User: The target is the cell division transporter ATP-binding protein FtsE.

Target sequence: MISIKGVHYSYNEDNSFSFKDWVVNAGEQWLLLGNSGCGKSTLLHIITGILAPDKGDVVINDTNLYHQLSNKERDRYRGQHIGIVFQQAHLIKSFTVEENLIMAQSFAGLPVNKTRIDEVLKSLAVHNKTKSYPNELSQGQLQRVSIARAVINKPALLIADEPTSSLDDTNTKAVLALLMSQSALNQSTLVVATHDKRVKDFFSNAYLM

Starting minibinder: MSEKTKEELEKAFEKAAKEMEEKGLPTENLEEDAAAILAVLFYFSTDEETLLEQFKFFLKMLIEILEKKKQ

Computed backbone of the complex, before any changes:
Amino acid sequence: MISIKGVHYSYNEDNSFSFKDWVVNAGEQWLLLGNSGCGKSTLLHIITGILAPDKGDVVINDTNLYHQLSNKERDRYRGQHIGIVFQQAHLIKSFTVEENLIMAQSFAGLPVNKTRIDEVLKSLAVHNKTKSYPNELSQGQLQRVSIARAVINKPALLIADEPTSSLDDTNTKAVLALLMSQSALNQSTLVVATHDKRVKDFFSNAYLM
Amino acid sequence: MSEKTKEELEKAFEKAAKEMEEKGLPTENLEEDAAAILAVLFYFSTDEETLLEQFKFFLKMLIEILEKKKQ
């Protein structure tokens, strides 16, 4: 699924990163653990095709992102194959839950598929909120809808960027369980990126920065 | 991001706001909704021309969906 080898990136002479080689097999669930400033966001941007490394190979599903694809092709690849759970929800407040998911299908260049929307919302136990607006949802329901948006297009890679940073221990466990169950259900590879050491015991696979 | 692209994004936002007002659509969330669209687009689009094209497309989609709700 993911393979990086010899990856280096420099912002300047005093701010550069060398990343350990990393292999993620399809369907695996990985923790990317690192403190703020250690290059965690840089590595996420490199493996998603946003930030070209100075050296090395980044292979995603047998495609070398930076040697085989143009910028526009990498943008399309992200839209089609990568789902992201953002730290902030970024839901359209003027739209219902259903309409937000329709928009996510459009981001991927896909037609509206209401059957898929219903399927995902049922799997996240928020189908009763299909016609609700974001301001009518609890924090936990907002999070479930954010995950629905990330998985709606059946991504090969599901990334959650700091999904537990503002949560207590109970809600942290609930979010991780939800991400893990959803990645398994959708046959996605999961990467959870965080500095939160509380989550380390939930993962058998960890990339420590 | 270039100053030209910032100006074009602002023009696209202003055009959408005017269209929504002319159509009698609610505009109280437009600024936040446009920011949410951009936040997602910055993740998915690194090319500034593509970013601008997609921003315009999704503002149009926002208006179209809101129009359907009035009917």

Every structure and binding outcome here comes from computation, not experiment.

What happens when the binder takes p.Ala36Gly, p.Asp47Val and p.Phe58Leu?

Reply: Predicted binding is reduced, so the starting design stays. Gly36 in helix 2 all but loses the target's His90, and Leu58 in helix 3 keeps the target's Met103 and Phe107 but not Ser106. The thinner packing may outweigh loop residue Val47's new contacts with the target's Asn71, Lys72 and Asp75.

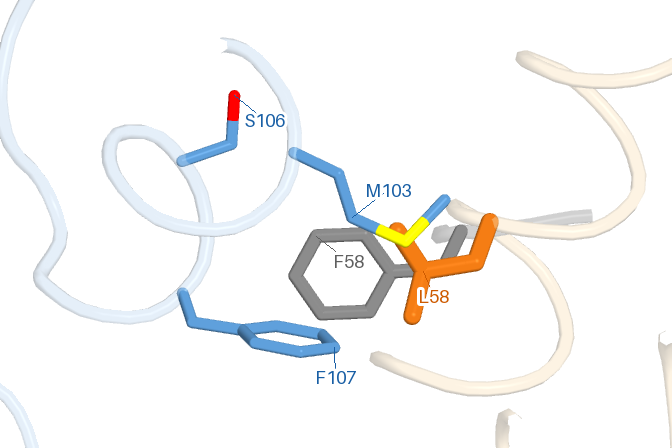
The change p.Phe58Leu beside Met103, Ser106 and Phe107, with the old side chain gray, the new one orange and target residues blue. In every panel, a dashed line is a polar contact in that particular model; the text goes by what most predictions agree on, which may be fewer bonds.

User: What about p.Ala36Phe, p.Ser45Gly and p.Phe58Gln?

Reply: The calculation strongly disfavors them. No reliable bound structure emerges, so there are no new contacts to inspect. A ring replacing Ala36 might crowd the target's His90, but that is conjecture.

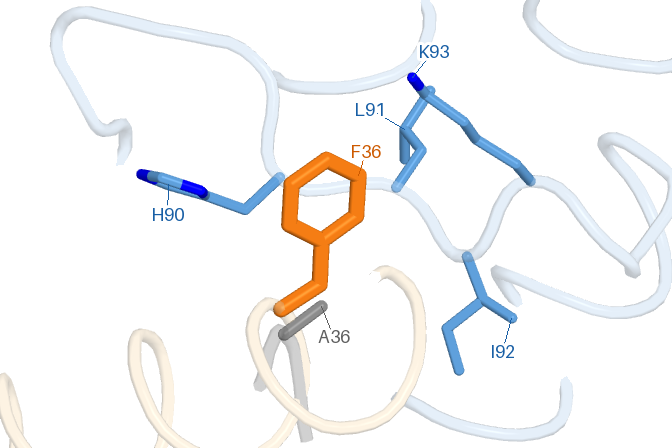
The change p.Ala36Phe, with target residues His90, Leu91, Ile92 and Lys93.

User: And p.Ser45Tyr alone?

Reply: It gives a predicted gain and becomes the best design so far. Ser45, in the binder's loop, only grazes the target's Asp75 and Arg78, whereas tyrosine rests against Asp75. Neighboring Thr46 also gains a hydrogen bond to the target's Asn71, suggesting a better seated loop.

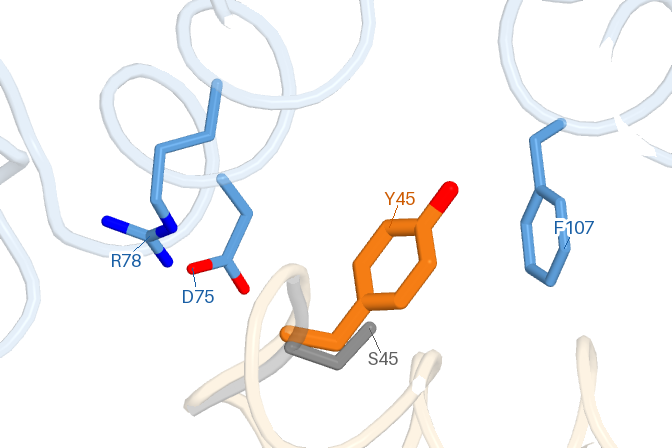
The change p.Ser45Tyr, with target residues Asp75, Arg78 and Phe107.

User: Building on that, what do p.Thr46Ser, p.Glu49Ala, p.Met61Val and p.Leu66Ala do?

Reply: They bring a large predicted loss and are dropped. Ser46 lacks threonine's bond to the target's Asn71. In helix 3, short Val61 gives up methionine's packing against the target's Ile102, Met103 and Ser106, a plausible cost. Binder positions 49 and 66 have little contact either way.

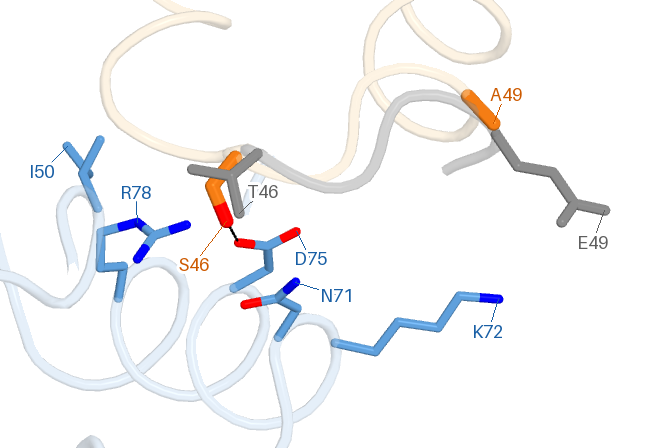
The changes p.Thr46Ser and p.Glu49Ala, with target residues Ile50, Asn71, Lys72, Asp75 and Arg78.

User: How about p.Asp33Glu, p.Tyr43His and p.Phe44Tyr in helix 2?

Reply: This design ranks lower than the best design so far. Glu33 preserves aspartate's contacts, and Tyr44 adds hydrogen bonds to the target's backbone at Ile82 and Ile84. However, the smaller, polar His43 loses the target's Thr48 and Ile50 and a backbone bond to Arg78, making it the likeliest cause.

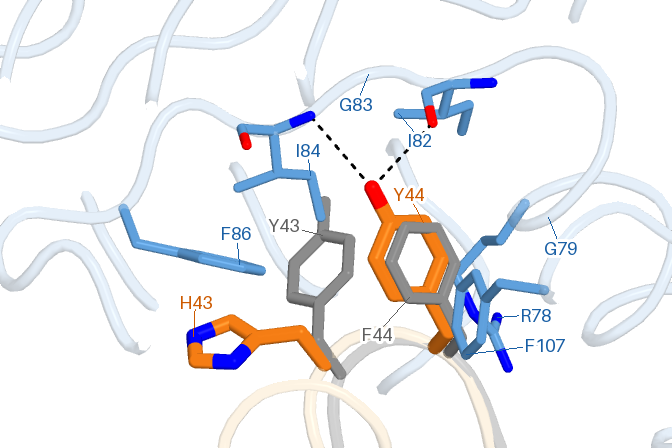
The changes p.Phe44Tyr and p.Tyr43His, with target residues including Arg78, Ile82, Ile84 and Phe86.

User: What comes of p.Tyr43Phe, p.Phe58Tyr and p.Met61Trp?

Reply: The result is expected to be a stronger binder, and all three carry forward. Phe43 keeps tyrosine's contacts and adds packing on the target's Arg78 and Ile82, as suits a nonpolar ring in a largely hydrophobic patch. Tyr58 adds a hydrogen bond to the target's Ser106, while Trp61 still covers Ile102 and Met103. The credit cannot be divided among them.

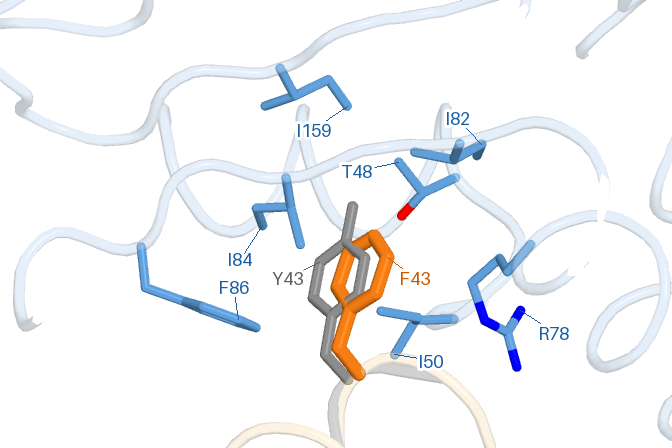
The change p.Tyr43Phe, with target residues including Ile50, Arg78, Ile82, Ile84 and Phe86.

User: What if that design receives p.Val40Asn, p.Phe44Tyr, p.Thr50Asp and p.Ile65Val?

Reply: Predicted binding is improved, making this the best design so far. In helix 2, Asn40 trades valine's packing on the target's Phe86 for hydrogen bonds to Arg149 and the His90 backbone, so its amide finds polar partners. In helix 3, Asp50 forms a salt bridge with the target's Lys72, despite the like-charged Asp75 nearby. Tyr44 shifts its packing from the target's Arg78 to Phe107, and Val65 stays on Phe95. The new polar links may explain the gain, though none is isolated.

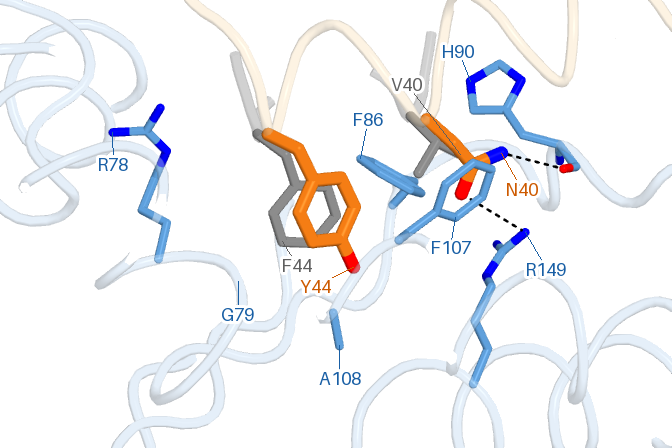
The changes p.Phe44Tyr and p.Val40Asn, with target residues including Arg78, His90, Phe107 and Arg149.

User: From there, what do p.Asp33Glu, p.Ala36Tyr and p.Leu41Arg do?

Reply: The design ranks far lower, with no trustworthy placement on the target. Again a ring replaces the binder's Ala36, and arginine puts a charge where Leu41 meets the target's Phe107. Either could interfere, but without a structure the cause stays open.

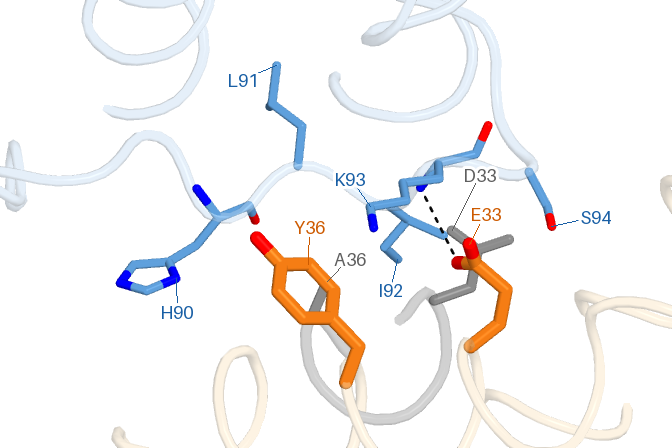
The changes p.Asp33Glu and p.Ala36Tyr, with target residues His90 through Ser94.

User: And p.Ala39Leu, p.Asn40Gln and p.Leu41His?

Reply: Predicted binding is sharply reduced, so none is kept. Leu39 and His41, in helix 2, retain their respective target partners, His90 and Phe107. The longer Gln40 loses the bond to the target's Arg149, hinting that reach matters there. Binder residues Thr46 and Tyr58 also lose hydrogen bonding.

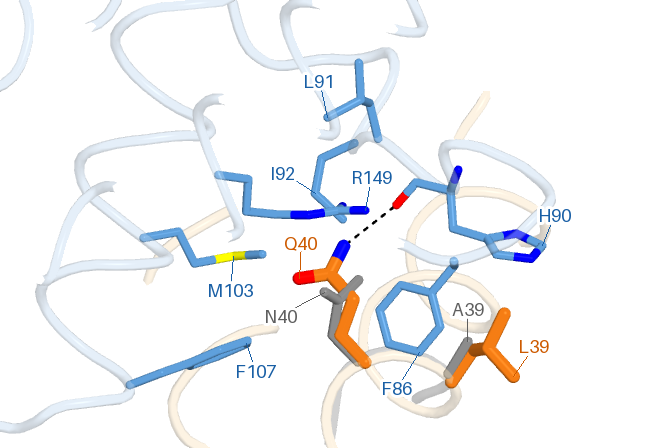
The changes p.Asn40Gln and p.Ala39Leu, with target residues including His90, Phe107 and Arg149.

User: How do p.Tyr58Leu, p.Val65Ile and p.Lys69Phe fare in helix 3?

Reply: Predicted binding is essentially unchanged, and the best design so far stands. Leu58 retains only the target's Met103, and Phe69 forfeits lysine's salt bridge to Glu99 and hydrogen bonds to Ser94 and Tyr133. Ile65 adds packing on the target's Glu99. Either new packing compensates or those polar links contribute little.

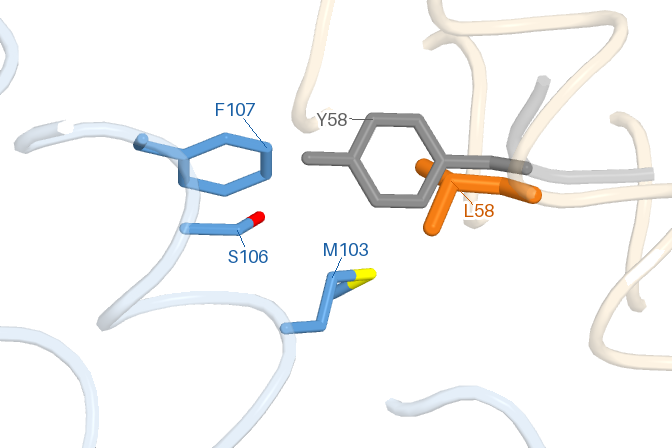
The change p.Tyr58Leu, with target residues Met103, Ser106 and Phe107.

User: What about p.Glu32Tyr, p.Asp33Ser, p.Tyr44Arg and p.Thr46Ala?

Reply: This is expected to be a much weaker binder. Tyr32 in helix 2 cannot keep glutamate's salt bridge with the target's Lys93, Ser33 leaves Ile92, and Arg44 leaves Phe107. Ala46 loses the target's Ile50 and, lacking a hydroxyl, the side-chain bonds to Asn71 and Asp75. These losses probably add up.

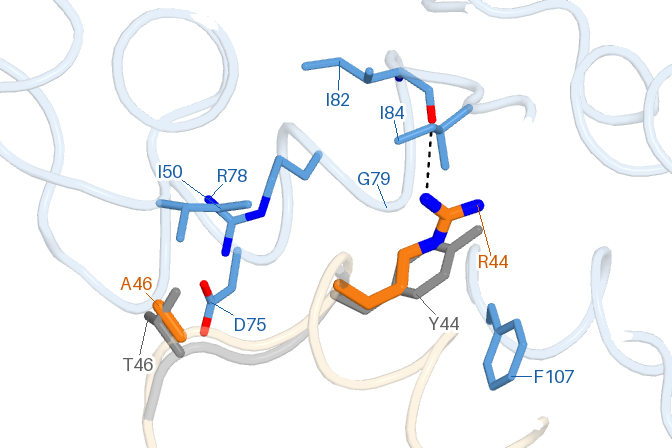
The changes p.Tyr44Arg and p.Thr46Ala, with target residues including Ile50, Asp75, Gly79 and Phe107.

User: Suppose the changes are p.Glu32Met, p.Ile37Arg, p.Leu62Ala and p.Lys69Phe?

Reply: They are heavily disfavored by the calculation. Met32 and Phe69 give up the salt bridges to the target's Lys93 and Glu99, while Ala62 still touches Phe95. In helix 2, Arg37 leaves the target's Ile92 and sets a charge against hydrophobic Met103 and Phe107. Nearby Asn40 loses its hydrogen bonds, possibly as a consequence. Phe69 was tolerated earlier, so suspicion falls more on the others.

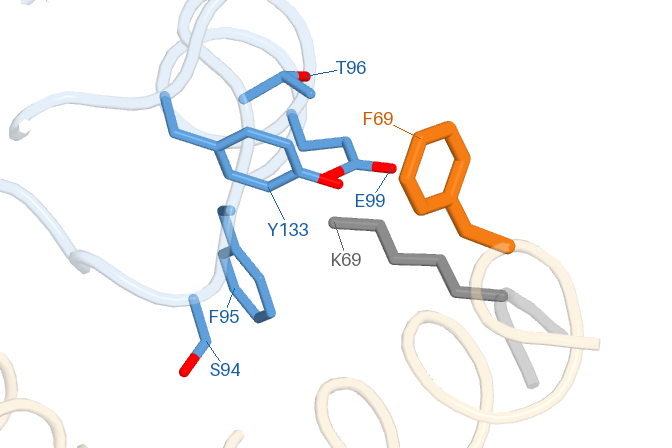
The change p.Lys69Phe, with target residues including Ser94, Glu99 and Tyr133.

User: And p.Leu41Phe, p.Asp50Arg, p.Tyr58Leu and p.Lys69Leu?

Reply: The outcome is a large predicted loss. Phe41 stays on the target's Phe107, while Leu58 and Leu69 shed polar links, much as in the design that held level. That points toward Arg50, which replaces a salt bridge with a positive charge beside the target's Lys72, though the bulk of Phe41 could also matter.

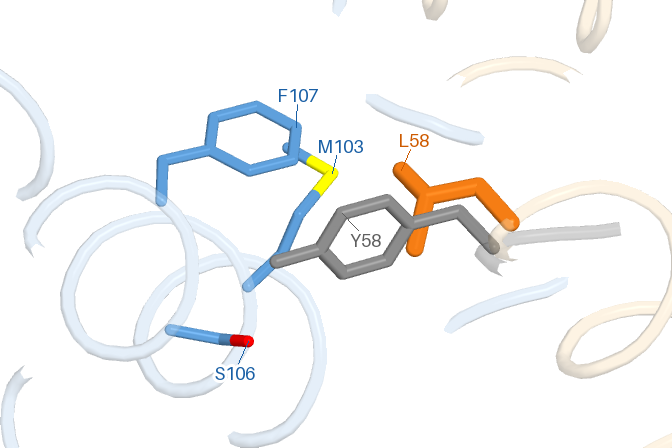
The change p.Tyr58Leu, with target residues Met103, Ser106 and Phe107.

User: What does p.Tyr58His do by itself?

Reply: It ranks about level, so tyrosine stays. Histidine keeps the packing on the target's Met103, Ser106 and Phe107 and a hydrogen bond to Ser106. Tyrosine's bonds to the target's backbone disappear, suggesting they are dispensable.

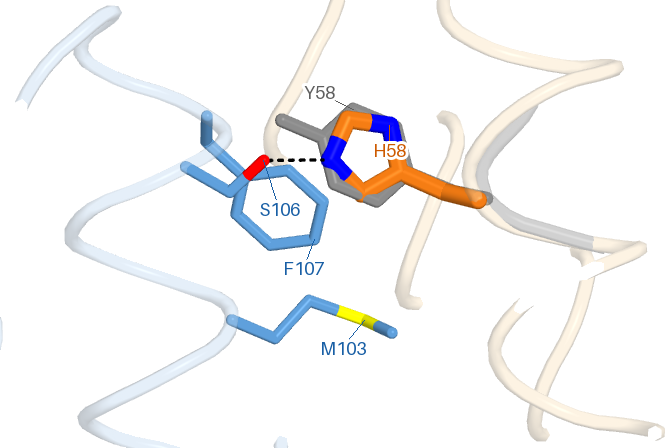
The change p.Tyr58His, with target residues Met103, Ser106 and Phe107.

User: How about p.Asp33Asn, p.Tyr44Gln and p.Leu66Arg?

Reply: The calculation disfavors this design. Asn33 keeps aspartate's contacts, and Arg66, like leucine, only brushes the target's Ser94. Gln44 loses the target's Gly79 and the backbone bond to Arg78, bonding to the Asp75 backbone instead, while binder Phe43 slips off Ile82. An aromatic ring at position 44 may seat this end of helix 2 better.

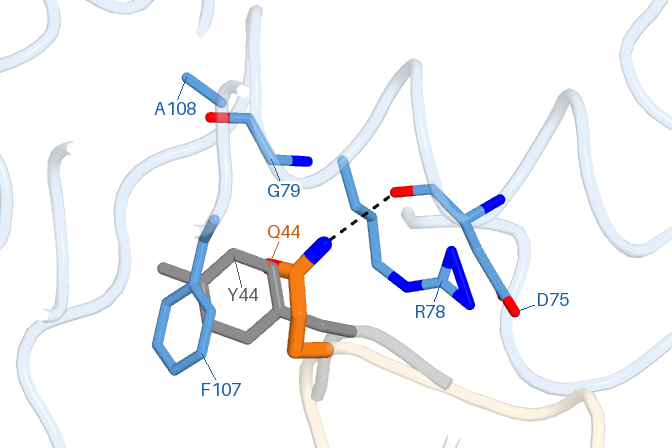
The change p.Tyr44Gln, with target residues including Asp75, Arg78, Gly79 and Phe107.

User: And p.Tyr58Arg alone?

Reply: Predicted binding is about the same, and the change is not adopted. Arginine still lies against the target's Met103 and Phe107 and hydrogen-bonds to Ser106. Its long aliphatic stem probably stands in for the ring.

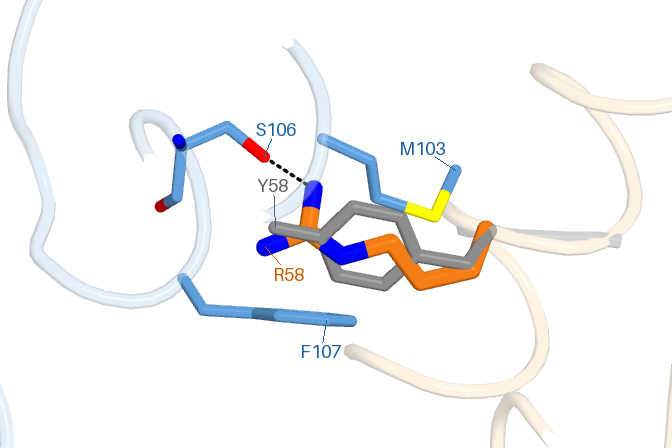
The change p.Tyr58Arg, with target residues Met103, Ser106 and Phe107.

User: Which design is best overall?

Reply: It is the one combining p.Val40Asn, p.Tyr43Phe, p.Phe44Tyr, p.Ser45Tyr, p.Thr50Asp, p.Phe58Tyr, p.Met61Trp and p.Ile65Val. It ranks far above the start, with a confidently predicted interface.

Final sequence: MSEKTKEELEKAFEKAAKEMEEKGLPTENLEEDAAAILANLFFYYTDEEDLLEQFKFYLKWLIEVLEKKKQ

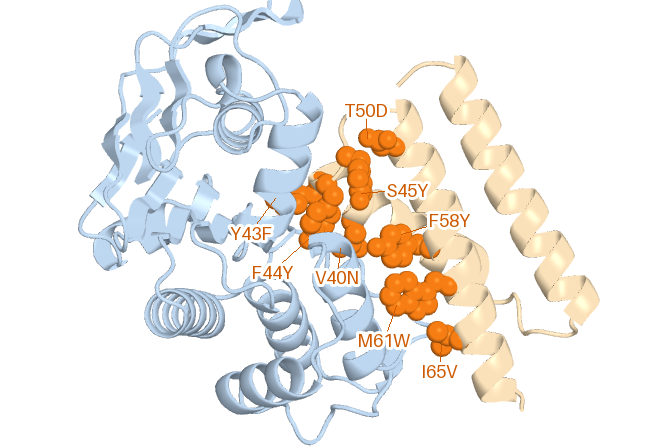
The final complex, with the target pale blue, the binder pale orange and side chains that differ from the start as orange spheres.

User: What does this target want from a binder?

Reply: The predictions favor hydrophobic packing supported by well-placed polar groups. On the binder, that means Phe43 against the target's Ile50, Ile82, Ile84 and Phe86, an aromatic residue at 44 near Gly79, and tyrosine at 45. Nonpolar Ile37 and Leu41 suit the target's Ile92 and Phe107, and a large side chain at 61 covers Ile102 and Met103.

The favored polar pairs, binder first, are Asn40 with Arg149 and the His90 backbone, Thr46 with Asn71 and Asp75, Asp33 with Lys93 and Ser94, Glu32 with Lys93, and Asp50 with Lys72. Binder position 58 accepts tyrosine, histidine or arginine, and Lys69 appears replaceable.

The calculation disfavors designs with glycine or a ring at binder position 36, positive charge at 37, 41 or 50, or smaller residues at 46 or 61. Those changes all come in combinations, so each warning is an inference.